User: The target is an HK97 gp10 family phage protein from Micromonosporaceae, possibly just one domain of it: MARTKITFKPGALERIGRQAVEQFNAKMQPVMDEVFEECSGRPVGEVKPVLARHWTAGGGKPIPEPQLTRWAELISGGQRIVLRNGG

The starting binder is a nanobody, numbered sequentially along its chain: QVQLVETGGGLVQAGGSLRLSCVASGGLSIVDKIGWFRQAPGKERDFVAGIVIDRGYAYYQDSVKGRFTISRDNAKNTVYLQMNSLKPEDTAVYYCKAWIPDPSIPGKFISVWGRGTLVTVSS

Predicted starting complex, target first:
Amino acid sequence: MARTKITFKPGALERIGRQAVEQFNAKMQPVMDEVFEECSGRPVGEVKPVLARHWTAGGGKPIPEPQLTRWAELISGGQRIVLRNGG
Amino acid sequence: QVQLVETGGGLVQAGGSLRLSCVASGGLSIVDKIGWFRQAPGKERDFVAGIVIDRGYAYYQDSVKGRFTISRDNAKNTVYLQMNSLKPEDTAVYYCKAWIPDPSIPGKFISVWGRGTLVTVSS
């Protein structure tokens, strides 16, 4: 199973603990999967705006560079991103 | 309408090879890309490989790079997945998926899935 697992902790939710991070990641995982389905295999320049738009529309704060580019490169190369709660 | 039929699954020993076929009835001309996904028992369906039909650009999950090759034959409306150096962890039902541009919503796709073909890799 080839996936890239990303541990993501939303800043405001770090103080609430693991349950809030798990709920946020569970909400955002379908958003990431939709981005993958829409634009996997496309050039990075096409993936980045799609990723940024879907992430913020799904409730995430804007993804800062260089992280936005790194995630877009993974999607461009066919890697499904899996959001993990620290564990 | 596009319908997808996978063939080529079966039982093979580790180290062996199989070639899966995905035939797109209705034609590949309206298809943006074709991908292969796999689902092992009790697991989520995972992406394996894809091909952008108009450019023939192939892309792969890291775990299959160098072992699997996706290709297309536009004249036969078929996408192939050549699987070499198979491992027991490749055991799964393999599905093909087509992304077809939604004529009503620019930038959106209609998804069409095949019924799947079982690949079993014995040790």

Which part of the target is the site?

Model: It spans helical Phe36, Glu37, Glu38, Arg53, Ser76 and Gly77, and loop residues Ala2, Arg3, Cys39 through Arg42, Gly78 and Gln79. Every structure and outcome here comes from computational prediction, with nothing measured in an assay. The starting binder, our first incumbent, has no reliable placement on the target.

User: The first trial is K108Y, in the binder's CDR3, where Lys108 has no established partner. Does it compromise recognition of the target?

Model: Yes, predicted recognition is compromised. The tyrosine variant also lacks a dependable pose, so contacts cannot explain the decline.

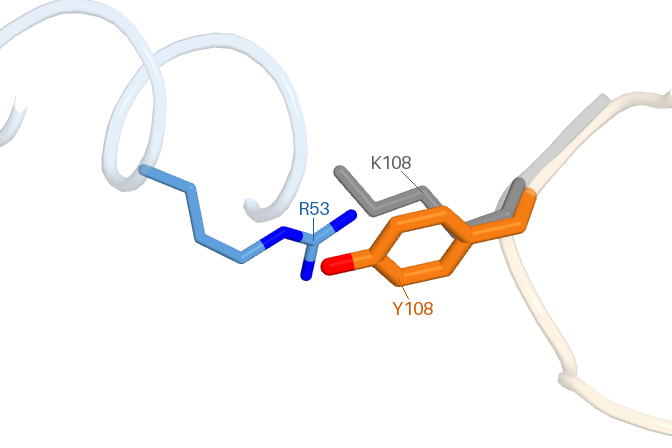
K108Y near target Arg53, with the old binder laid onto the new pose, the old side chain gray, the new one orange and target residues blue. Here and below, any dashes link polar atoms that lie close in one sampled model; some don't hold up in repeat predictions, and the text doesn't count them.

User: Ser111, also in CDR3, has no known contact either. Would S111F strengthen the binder's grip?

Model: No, it weakens the predicted grip. A small hydroxyl gives way to a bulky ring, and the binder's position remains uncertain.

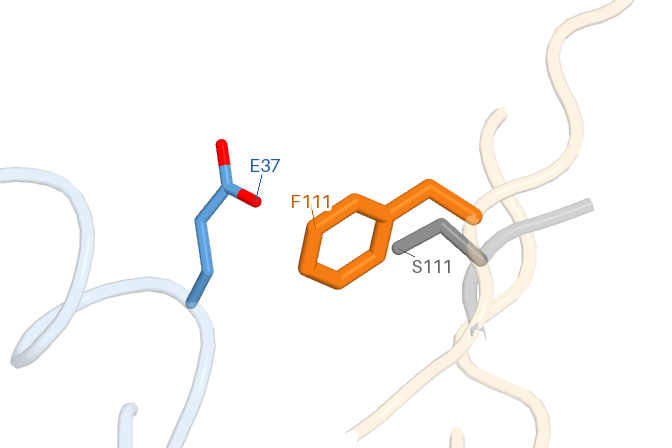
S111F with target Glu37.

User: If Y59S went into CDR2, where Tyr59 has no assignable contacts, would the complex be more or less stable?

Model: Less stable, as modelled. Serine keeps a hydroxyl but gives up the ring. Lost packing surface could matter, though neither pose is trustworthy enough to show it.

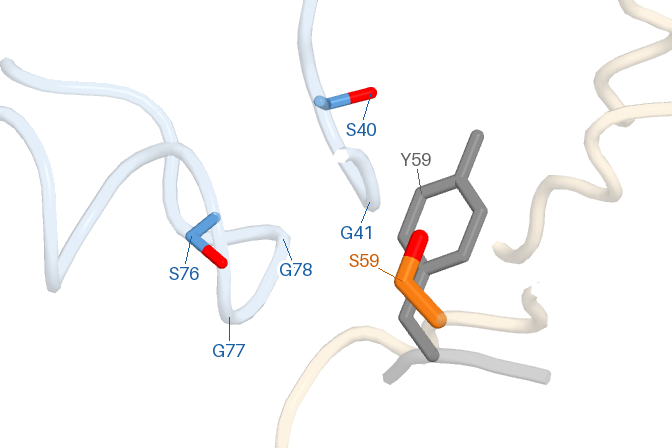
Y59S with target Ser40, Gly41 and Ser76 through Gly78.

User: Does K97G, in CDR3, leave affinity intact? Lys97 has no defined partner so far.

Model: No, predicted affinity drops, and the binder stays unsettled. Glycine removes a positive charge and loosens the backbone, either of which might be costly.

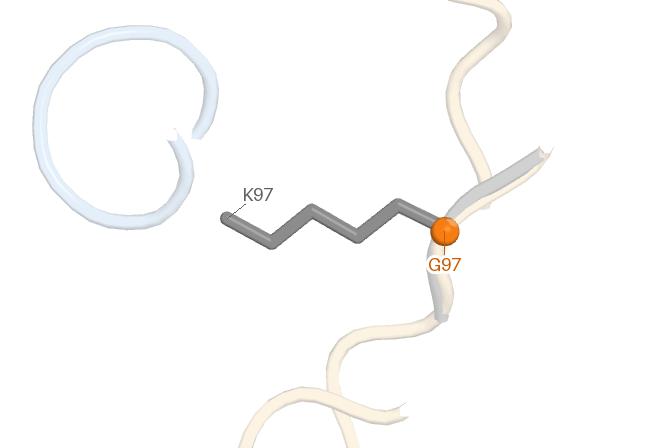
K97G, with the old binder laid onto the new pose and no target residue close enough to draw.

User: Assuming a K108F variant were built, replacing that still unpartnered lysine, would it beat the incumbent?

Model: Probably not; it is predicted to fall short, again without a credible pose. Both aromatic replacements fare worse, hinting that the lysine's charge is useful.

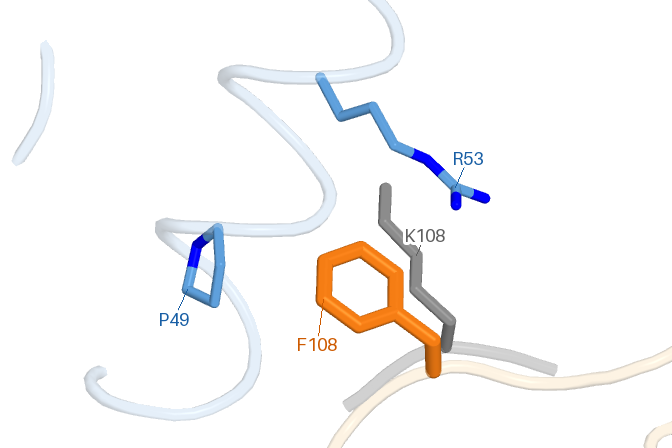
K108F near target Pro49 and Arg53, with the old binder laid onto the new pose.

User: Does S111T compromise recognition? Ser111's contacts are still undefined.

Model: Yes, computed recognition suffers. Threonine adds only a methyl group, and with neither design reliably placed, no structural cause can be given.

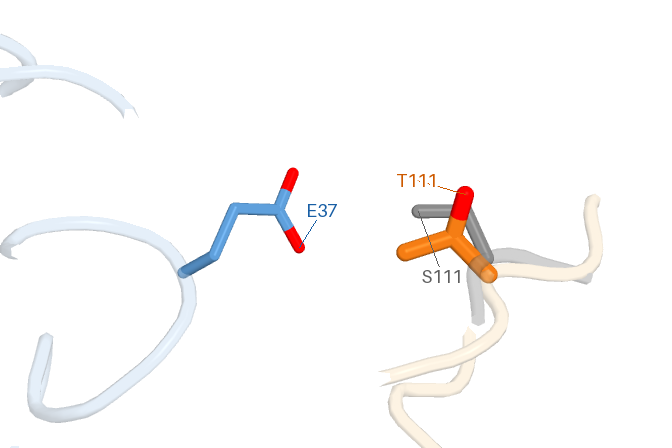
S111T near target Glu37, with the old binder laid onto the new pose.

User: Val52 in CDR2 has no established contact. Would V52F strengthen the grip?

Model: Yes, it strengthens predicted binding, and the binder now takes a defined position. Phe52 rests against the target's Gly41 and Arg42. Glycine leaves its backbone exposed and arginine has a long aliphatic stem, so a broad, flat ring probably covers surface that valine cannot reach. This variant becomes the incumbent.

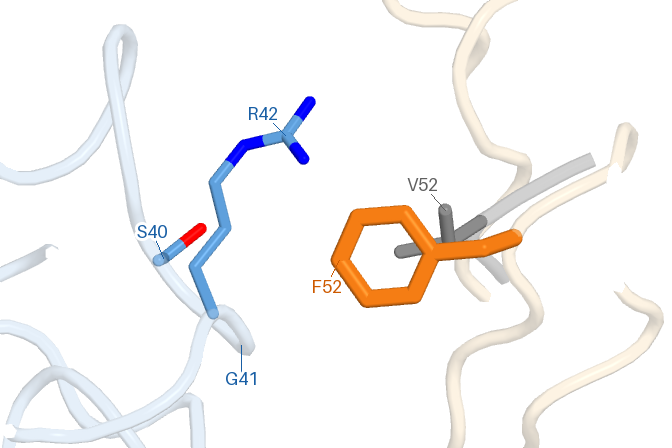
V52F with target Ser40, Gly41 and Arg42.

User: In this incumbent, Lys108 forms a salt bridge with the target's Glu34. With K108L, would the complex be more or less stable?

Model: Much less stable in the prediction, and the defined pose is lost. Leucine cannot pair with a carboxylate. Every uncharged replacement tried here fares worse, which suggests that positive charge suits this acidic stretch of the target.

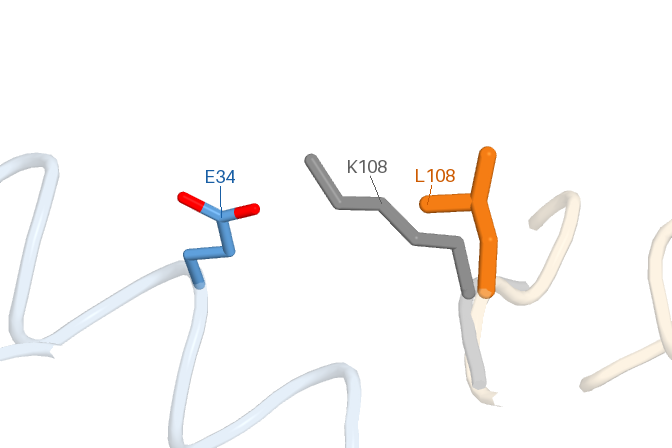
K108L near target Glu34, with the variant laid onto the earlier design's pose.

User: The binder's Tyr59 lies against target Gly41, Gly77 and Gly78, and its Lys97 makes a salt bridge with target Glu37. Do Y59I and K97R together leave affinity intact?

Model: No, predicted affinity drops sharply, and the placement becomes unreliable. Branched isoleucine may fit the glycine surface poorly, while arginine keeps the charge but changes its reach and shape. Either substitution, or both, could be responsible.

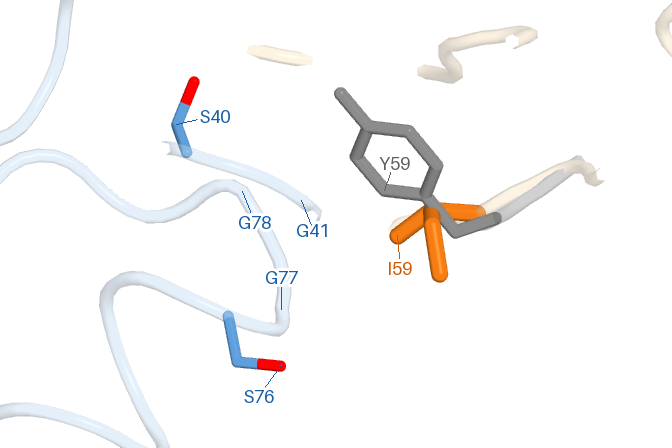
Y59I near target Ser40, Gly41 and Ser76 through Gly78, with the variant laid onto the earlier design's pose.

User: Ser111 now hydrogen-bonds to the target's Glu37. If an S111P variant were built, would it beat the incumbent?

Model: Probably not; it is expected to fall far short, with no settled pose. Proline has neither a hydroxyl nor a backbone NH, and its rigid ring may distort the end of CDR3.

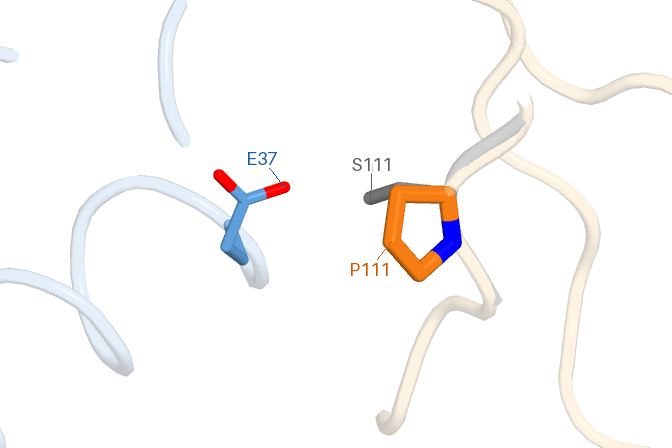
S111P near target Glu37, with the variant laid onto the earlier design's pose.

User: Lys33 in CDR1 hydrogen-bonds to the target's Ser40, including its backbone. Does K33L compromise recognition?

Model: Yes, severely, according to the prediction, and the binder no longer docks convincingly. Leucine's side chain cannot donate hydrogen bonds, so an anchor to this target loop is probably lost.

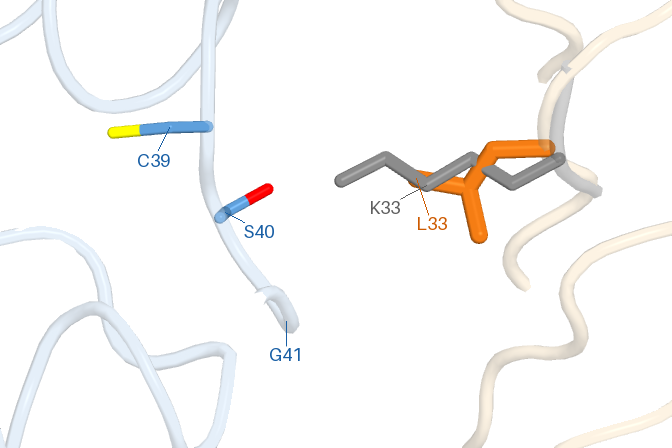
K33L near target Cys39, Ser40 and Gly41, with the variant laid onto the earlier design's pose.

User: Would Y59R with S111Q strengthen the grip? They replace the ring on the target's glycines and the serine bonded to its Glu37.

Model: No, the modelled grip is far weaker and the pose uncertain. The two effects cannot be separated. Still, every variant lacking Tyr59 fares worse, consistent with an aromatic face suiting that glycine patch.

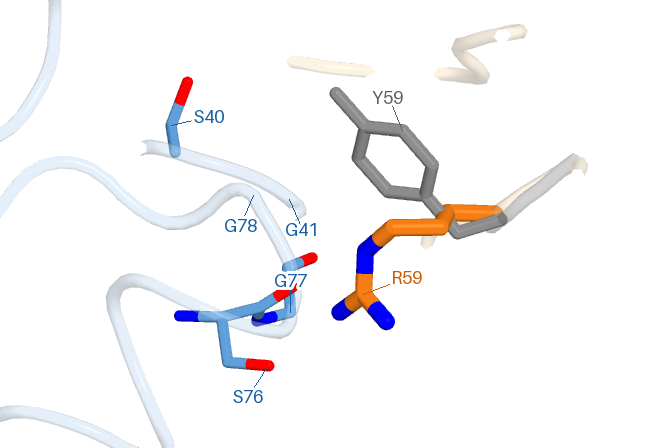
Y59R near target Ser40, Gly41 and Ser76 through Gly78, with the variant laid onto the earlier design's pose.

User: In CDR3, Ile100 makes no sustained contact and Gly107 only grazes the target's Glu38. With I100V and G107R, would the complex be more or less stable?

Model: More stable, as computed. Val100 still has no lasting contact, and Arg107 only brushes Glu38, so the contacts do not explain the gain. Extra positive charge near the glutamates may help, as might a change in loop shape, but neither substitution can be credited alone. Both pass into the new incumbent.

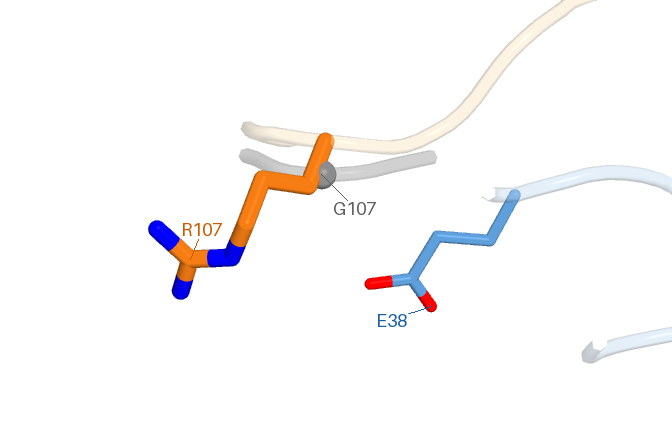
G107R with target Glu38.

User: On this background, Ser111 still hydrogen-bonds to the target's Glu37. Does S111T leave affinity intact?

Model: Predicted affinity actually increases, making this the incumbent. Thr111 has only a glancing contact with Glu37, so the serine's hydrogen bond appears dispensable. The branched side chain may steady the local backbone, although the contacts offer no explanation. The same substitution hurt the starting design, so its effect depends on the rest of the binder.

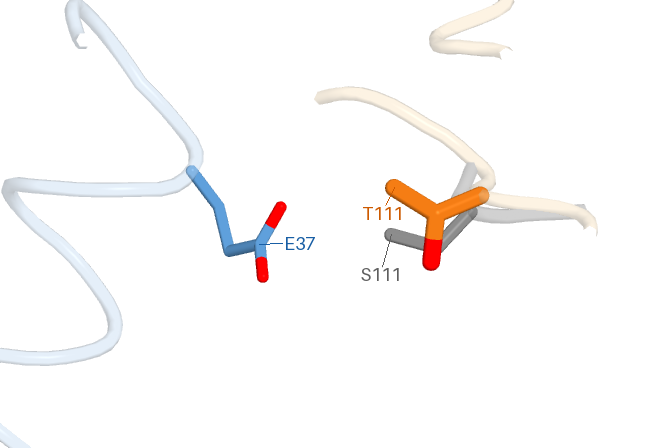
S111T with target Glu37.

User: The binder's Phe52 covers target Gly41 and Arg42, and its CDR3 residue Phe109 leans on target Glu38. Assuming a variant with F52N and F109Y were built, would it beat the incumbent?

Model: Probably not; it falls far short in the prediction and cannot be placed with confidence. Asparagine removes the ring that first settled the pose, a plausible cause, but the added hydroxyl at 109 could also interfere.

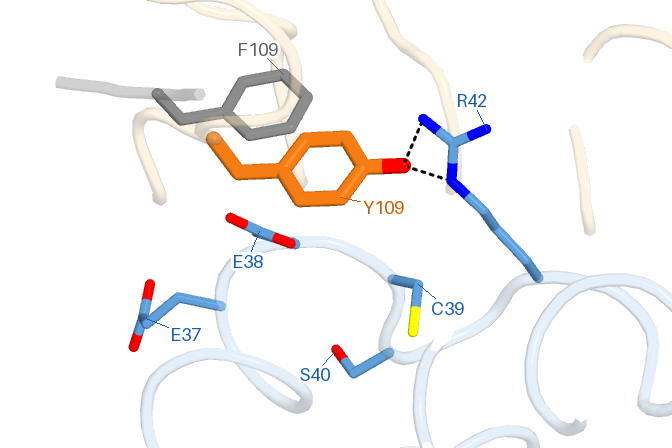
F109Y with target Glu37 through Ser40 and Arg42.

User: Does F52I alone, replacing that same ring on Gly41 and Arg42, compromise recognition?

Model: Yes, predicted recognition is badly compromised, and the pose is no longer dependable. Isoleucine is hydrophobic too, so that property seems insufficient. Taken with valine and asparagine, it points to a need for phenylalanine's size and flat face.

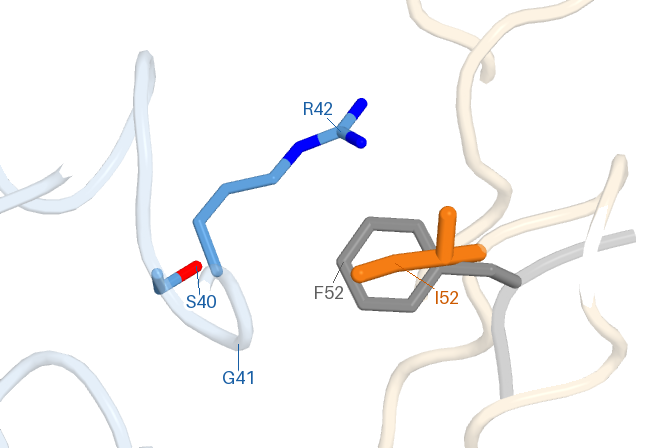
F52I with target Ser40, Gly41 and Arg42.

User: Which design is best overall?

Model: The one carrying V52F, I100V, G107R and S111T. It is predicted to bind far better than the start, with moderate confidence in the interface. Its sequence is: QVQLVETGGGLVQAGGSLRLSCVASGGLSIVDKIGWFRQAPGKERDFVAGIFIDRGYAYYQDSVKGRFTISRDNAKNTVYLQMNSLKPEDTAVYYCKAWVPDPSIPRKFITVWGRGTLVTVSS

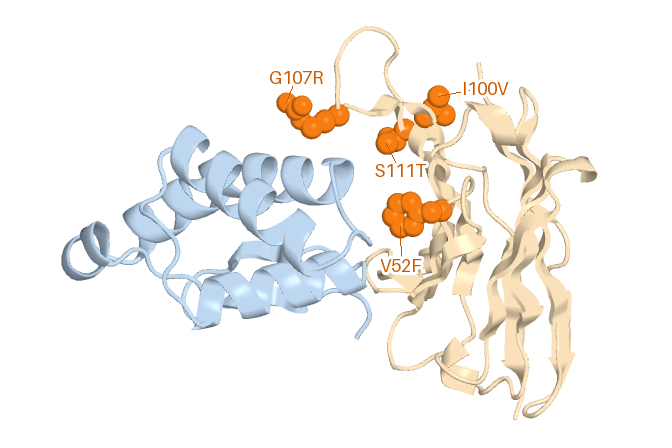
The whole final complex, with the target pale blue, the binder pale orange and side chains that differ from the start as orange spheres.

User: What does this target want from a binder?

Model: The predictions favor aromatic rings over its glycine-rich loops: Phe52 on target Gly41 and Arg42, and Tyr59 on Gly41, Gly77 and Gly78. Beside them, the binder's Lys33 hydrogen-bonds to Ser40, and its Asp32 pairs with Arg42.

They also favor positive charge and hydrogen-bond donors facing the target's acidic helix. The binder's Lys97 forms a salt bridge with Glu37, to which Trp99 also hydrogen-bonds. Phe109 rests on Glu38, and in the final model Arg107 forms a salt bridge with that glutamate, though it lies near the like charge of target Arg53. Lysine is preferred at binder position 108, even though its Glu34 bridge is not among the final contacts.

The binder's framework adds contacts that no trial probes: Phe37 on target Phe36, Phe47 on Gly78, Asp46 on Ala2, and Glu44 paired with Arg3.

The predictions argue against giving up the rings at binder positions 52 and 59, removing the charge at 33, 97 or 108, or putting proline at 111, where threonine is favored once the other retained substitutions are in place.